A tryptophan on a β-strand of the ribosomal silencing factor RsfS, from Bacillota, is the landmark of the site studied here, which also takes in neighbouring strands, a helical stretch and a loop. The binder is a 123-residue nanobody. All structures and outcomes below come from a prediction model rather than from measurement, and real binding may differ.

Target sequence: METKELTQKICEILDFKKAEDITVMDVAELTVIAENFVVATGLNTQHVNSLAENLEDELAKIGVEPIRTEGMREGRWAVLDYGSVIVHIFNDETRLLYSLDKLWGRADNVTKFGRE

Starting nanobody: EVQLLESGGGEVQPGGSLRLSCAASGFTSGPSMDSWYRQAPGKQREWVSTIILLNIPFYAESVKGRFTISRDNAKNTLYLQMSSLRAEDTAVYYCAKIIISGDDDDSVVPDYWGQGTLVTVKP

Numbering is sequential along each chain, not by an antibody scheme. The tryptophan is target W77, and at the start it is surrounded by binder P31 and M33 from CDR1 and I52 and L53 from CDR2. CDR2 continues across the target's strands to the loop around T31, while CDR3 meets the helical residues T94, L97 and Y98. Each step alters the working design, the best so far, and its replacements are carried forward only if the prediction improves.

Step 1. How would I52T change the binder's engagement with the target?

Result: It greatly weakens predicted engagement. Binder I52 rests against target W77, and with threonine the model finds no reliable pose. Threonine keeps the branched shape but is smaller and polar, so it probably covers the indole ring less well.

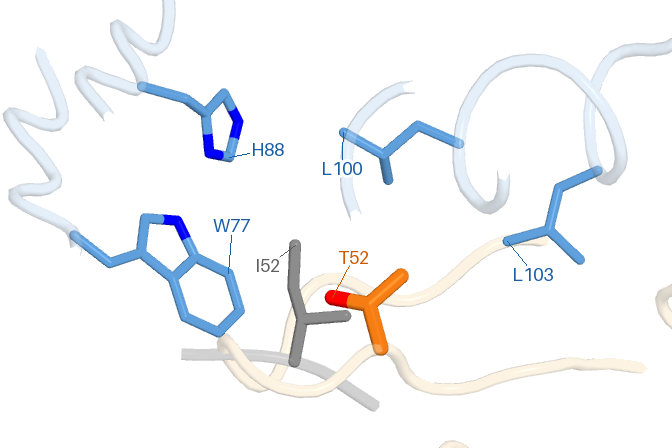
I52T is shown with the old side chain in gray, the new one in orange, and target W77, H88, L100 and L103 in blue. Only one of the repeated predictions is pictured each time, with dashes for its possible hydrogen bonds; the description keeps to bonds found in a majority of the models.

Step 2. What happens to binding in the I56A variant?

Result: It is expected to fall sharply. Binder I56, in CDR2, lies against target I33 and I86, and the variant cannot be placed with confidence. Alanine's methyl group is probably too short to bridge this hydrophobic patch between loop and strand.

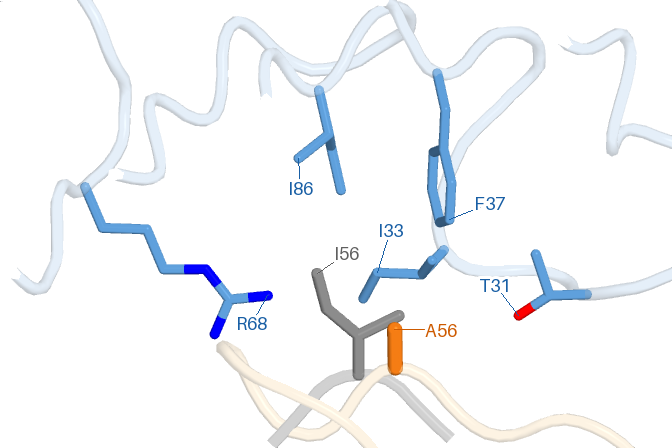
I56A is shown with target T31, I33, F37, R68 and I86.

Step 3. Can the variant with P31V and L53D out-bind the working design?

Result: No, it is predicted to fall far short. Both original residues touch target W77, and binder L53 also reaches target E70 and V79. No dependable pose remains. Aspartate may be repelled by E70, but this step cannot divide the blame between the replacements.

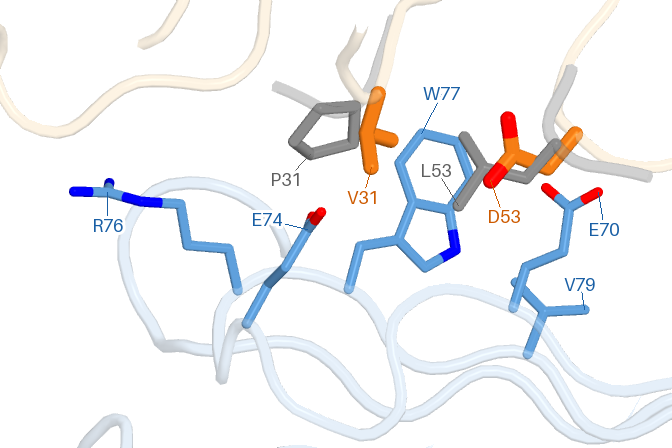
P31V and L53D are shown with target E70, E74, R76, W77 and V79.

Step 4. What is the expected binding outcome of L53T relative to the working design?

Result: Binding is likely impaired, according to the model. Threonine still meets target E70, W77 and V79, but binder M33 loses target W77 and binder L54 loses target T69. A replacement can apparently keep its own partners while loosening the packing around it.

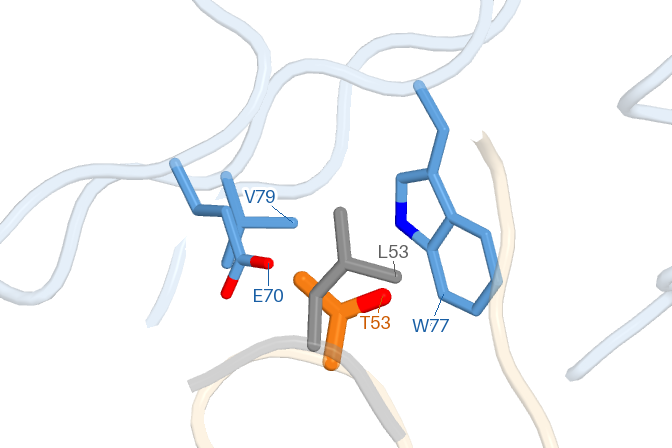
L53T is shown with target E70, W77 and V79.

Step 5. How would M33W with S107I change engagement?

Result: The pair weakens predicted engagement. Binder M33 fits among target W77, Y98 and L103, whereas binder S107, in CDR3, has no lasting contact. The variant's placement is uncertain. A rigid indole may not fit where flexible methionine does, although neither replacement is tested alone.

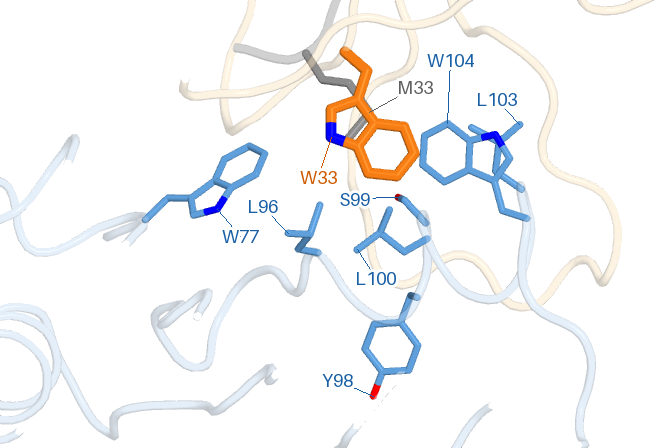
M33W is shown with target residues including W77, Y98, L103 and W104.

Step 6. What happens to binding in the D106F variant?

Result: It is predicted to go down. Binder D106, in CDR3, has no steady partner on the target, and the variant gives no trustworthy pose, so the contacts do not explain the loss.

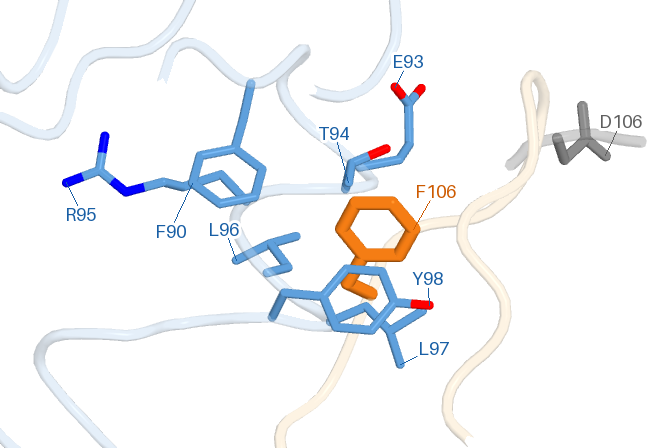
D106F is laid onto the earlier design's pose, near target T94, R95, L97 and Y98.

Step 7. Can the variant with P57T and S107F out-bind the working design?

Result: No, the prediction is about a tie. Binder P57, in CDR2, makes a backbone hydrogen bond to target T31 and leans on I33, whereas threonine only grazes T31. In a shifted pose, binder F107 meets target D92, binder W47 gains target L103 and binder I100 gains target W77, while binder M33 loses target Y98. Gains and losses may cancel, and neither replacement is kept.

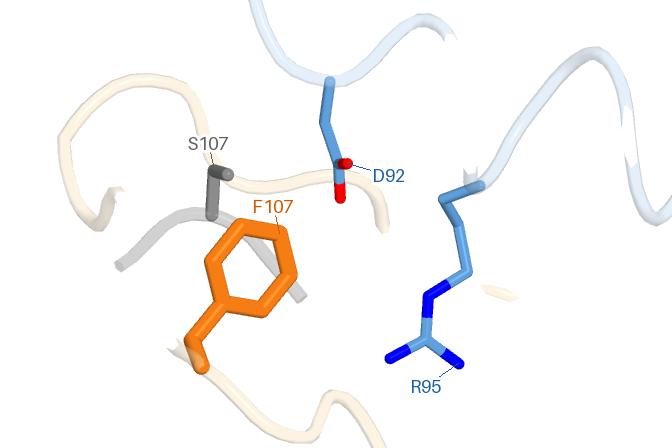
S107F is shown with target D92 and R95, with the old binder laid onto the new pose.

Step 8. What binding outcome is expected for V109M?

Result: Predicted binding is comparable to the working design's. Neither side chain at this CDR3 position holds a contact with the target. Elsewhere, binder I100 picks up target W77 and binder F58 lets go of target T31, with no clear net effect.

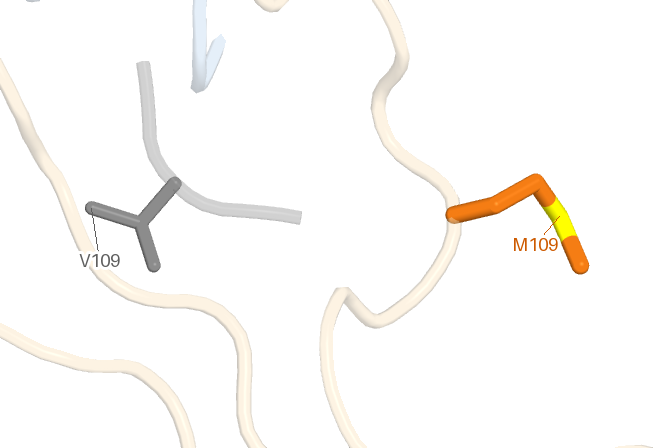
V109M is shown with the old binder laid onto the new pose and no target residue close enough to draw.

Step 9. How would M33Y with S107H change engagement?

Result: Modelled engagement becomes much weaker. No convincing pose emerges. As in step 5, a ring replaces the methionine lodged among target W77, Y98 and L103. Crowding is again plausible, but binder position 107 also changes both times.

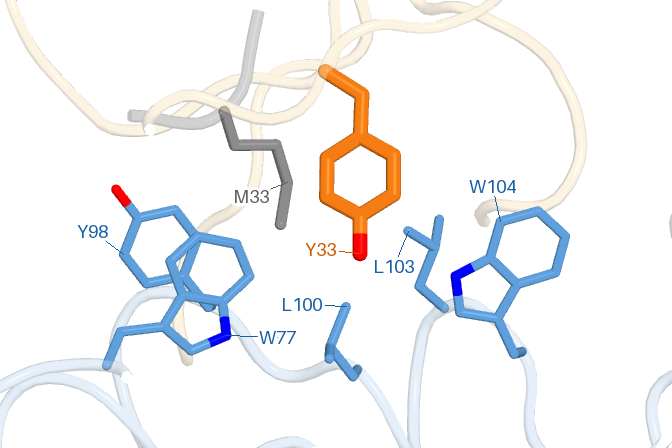
M33Y is shown with target W77, Y98, L100, L103 and W104.

Step 10. What happens to binding in the V109I variant?

Result: It is expected to stay about the same. Like valine and methionine, isoleucine finds no stable partner here, which suggests that hydrophobic bulk at binder position 109 adds little to the interface.

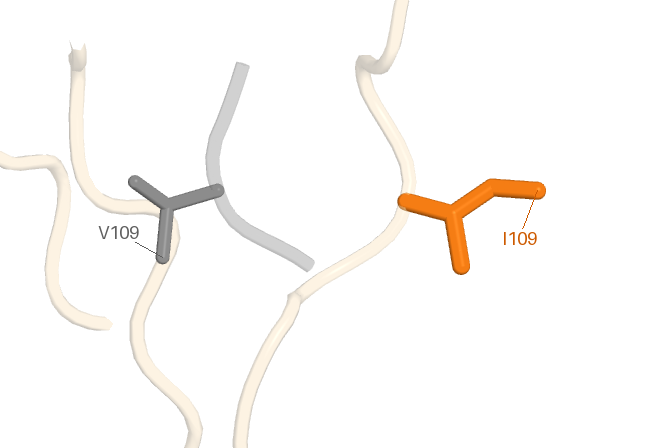
V109I is shown with the old binder laid onto the new pose and no target residue within drawing range.

Step 11. Can the variant with F58W and Y59N out-bind the working design?

Result: No, it falls short in the prediction. In CDR2, binder F58 nestles among target L30, T31, F37 and W104, while binder Y59 only brushes L30. The model cannot settle on a pose for the variant. Tryptophan may overfill this hydrophobic patch, though Y59N could contribute.

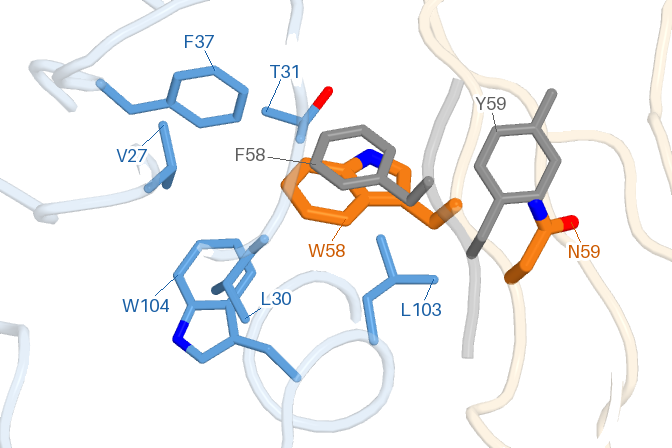
F58W and Y59N are shown with target residues including L30, T31, F37 and W104.

Step 12. What binding outcome is expected for L53D alone?

Result: Predicted binding is impaired. No reliable pose is found, plausibly because a carboxylate suits neither the charge of target E70 nor the nonpolar surfaces of W77 and V79. The loss is smaller than in step 3, suggesting that P31V adds harm there.

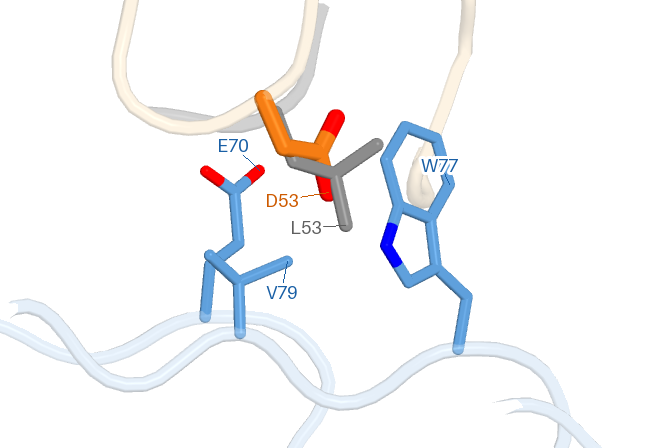
L53D is shown with target E70, W77 and V79.

Step 13. How would L53V change engagement?

Result: It weakens computed engagement. The variant has no well-defined pose, so hydrophobicity alone seems insufficient beside target E70, W77 and V79. Valine, like threonine, is shorter than leucine and branches next to the backbone, a shape that may fit poorly here.

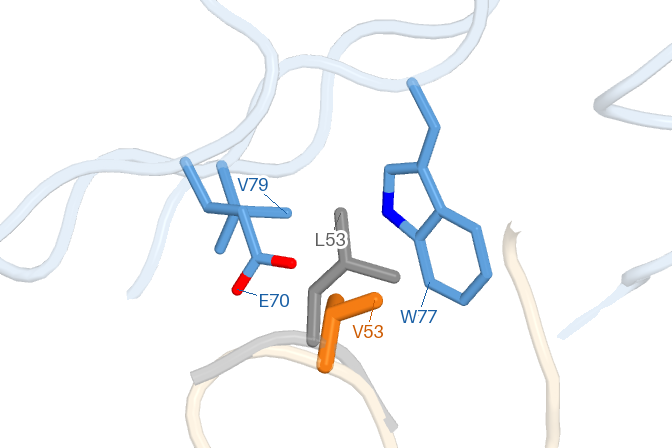
L53V is shown with target E70, W77 and V79.

Step 14. What happens to binding with L53N and F58K together?

Result: It is predicted to stay roughly level. The pose, however, is different. Binder N53 touches target E70 and W77 but not V79. Binder K58 leaves phenylalanine's partners to lie against target I33 and form a salt bridge with D81. The tie therefore says little about how either residue would suit the original pose, and neither is kept.

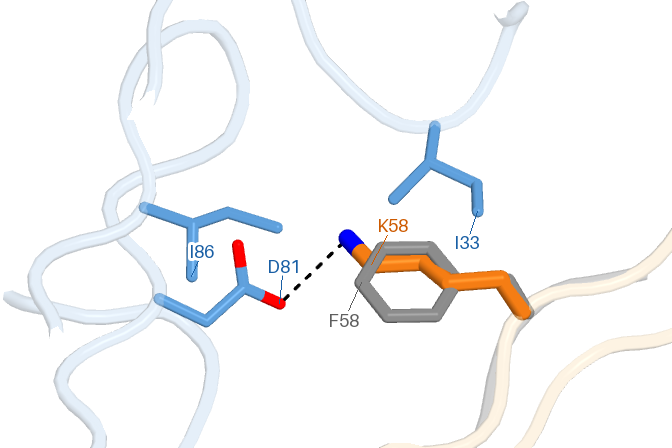
F58K is shown with target I33, D81 and I86, with the old binder laid onto the new pose.

Step 15. Can the S32I variant out-bind the working design?

Result: No, the two roughly tie in the model. Binder S32, in CDR1, only skims target W77 and Y98, and isoleucine makes no persistent contact. Its added hydrophobic surface seems to go unused.

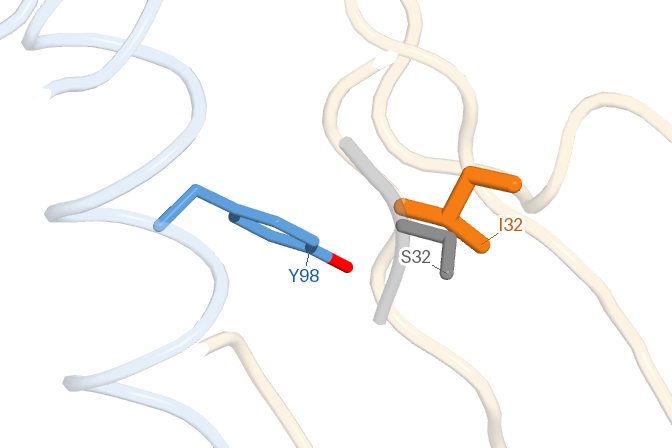
S32I is shown with target Y98.

Step 16. What binding outcome is expected for P31Y with M33Y?

Result: Predicted binding is severely impaired. Binder P31 and M33 both lie against target W77, and with tyrosines in their place no credible pose appears. The rings may crowd the tryptophan, in line with the other aromatic replacements at position 33, but their separate effects are unknown.

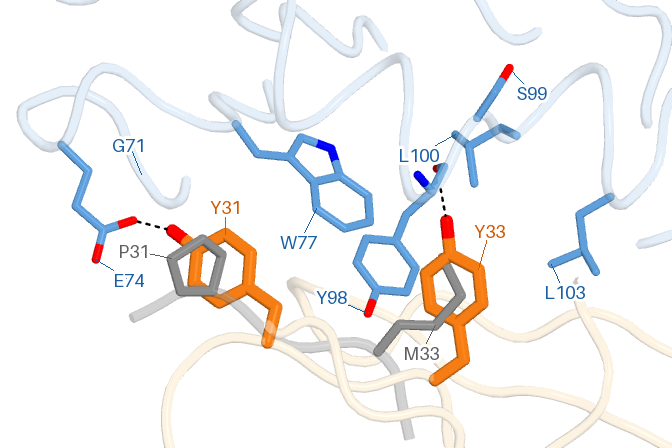
P31Y and M33Y are shown with target residues including E74, W77, Y98 and L103.

Step 17. How would L53P change engagement?

Result: It strengthens predicted engagement, and L53P enters the working design. Proline meets the same target residues as leucine, E70, W77 and V79, so the contacts alone do not explain the gain. Its ring restricts the backbone and may hold CDR2 in a favourable turn while still offering a nonpolar surface, a restraint that valine and threonine cannot match.

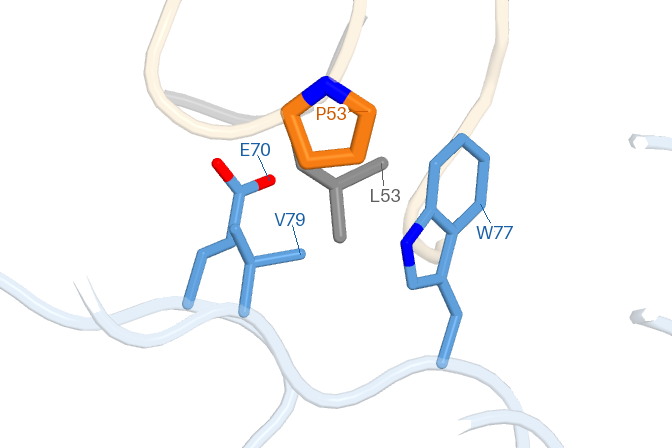
L53P is shown with target E70, W77 and V79.

Step 18. What happens to binding with P53Y and Y59V together?

Result: It is expected to go down, so the working design keeps P53 and Y59. Binder Y53 retains target E70, W77 and V79 and adds a hydrogen bond to E74, while binder position 59 still only brushes target L30. The pose shifts, bringing binder P31 onto target R76 and binder I100 onto target W77. Losing proline's restraint or the ring at 59 may outweigh these added contacts.

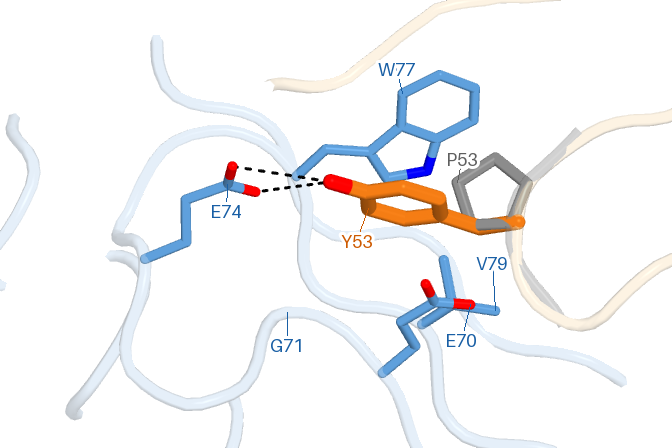
P53Y is shown with target E70, G71, E74, W77 and V79.

Step 19. Can the variant with F58L and S107D out-bind the working design?

Result: Yes, by a large predicted margin, and both replacements are kept. Binder L58 retains target L30, F37 and W104 but gives up T31, while binder D107, like the serine before it, has no steady contact. Binder Y59 now forms a backbone-to-backbone hydrogen bond with target L30, and framework residues W47 and K64 settle against target L30 and E29, respectively. The smaller leucine may let this target loop draw closer, although a contribution from S107D cannot be excluded.

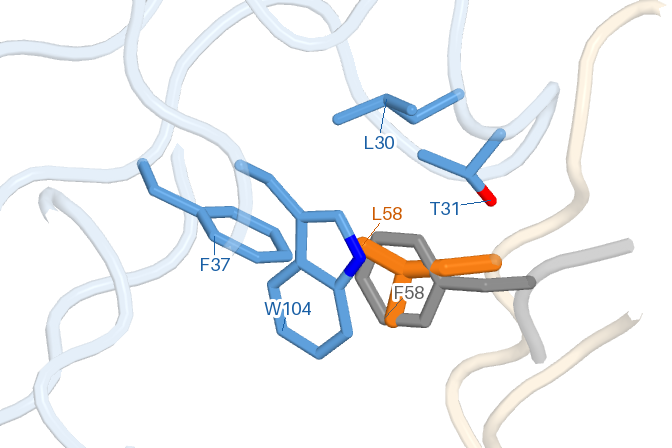
F58L is shown with target L30, T31, F37 and W104.

The best design overall carries L53P, F58L and S107D. It is predicted to bind far better than the start, with moderate confidence in the modelled interface.

Final nanobody: EVQLLESGGGEVQPGGSLRLSCAASGFTSGPSMDSWYRQAPGKQREWVSTIIPLNIPLYAESVKGRFTISRDNAKNTLYLQMSSLRAEDTAVYYCAKIIISGDDDDDVVPDYWGQGTLVTVKP

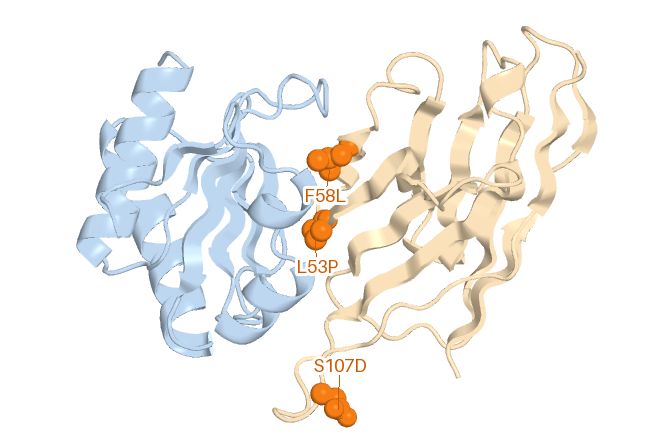
The whole final complex is shown with the target in pale blue, the binder in pale orange, and the side chains changed by L53P, F58L and S107D as orange spheres.

For this target, the predictions favor nonpolar side chains of modest size around W77, supplied by binder P31, I52, P53 and I100, with proline the best residue tried at 53. They favor flexible methionine at binder position 33 against target Y98, L103 and W104, and isoleucine at 56 against target F37 and I86. Leucine at 58, tested only alongside D107, appears to suit the patch of target L30, F37 and W104.

Backbone hydrogen bonds frame this packing. Binder L54 bonds to target R68 and E70, binder P57, Y59 and K64 to the target loop from A28 to T31, binder I98 through I100 to target Y98, and binder G102 to target R76.

The predictions argue against threonine at binder position 52, alanine at 56, and aspartate or short β-branched residues at 53. On the evidence of paired replacements only, they also discourage replacing P31, placing aromatic rings at 33 or using tryptophan at 58. Extra hydrophobic bulk where there is little or no contact brings no predicted gain at 32 or 109, and a loss at 106.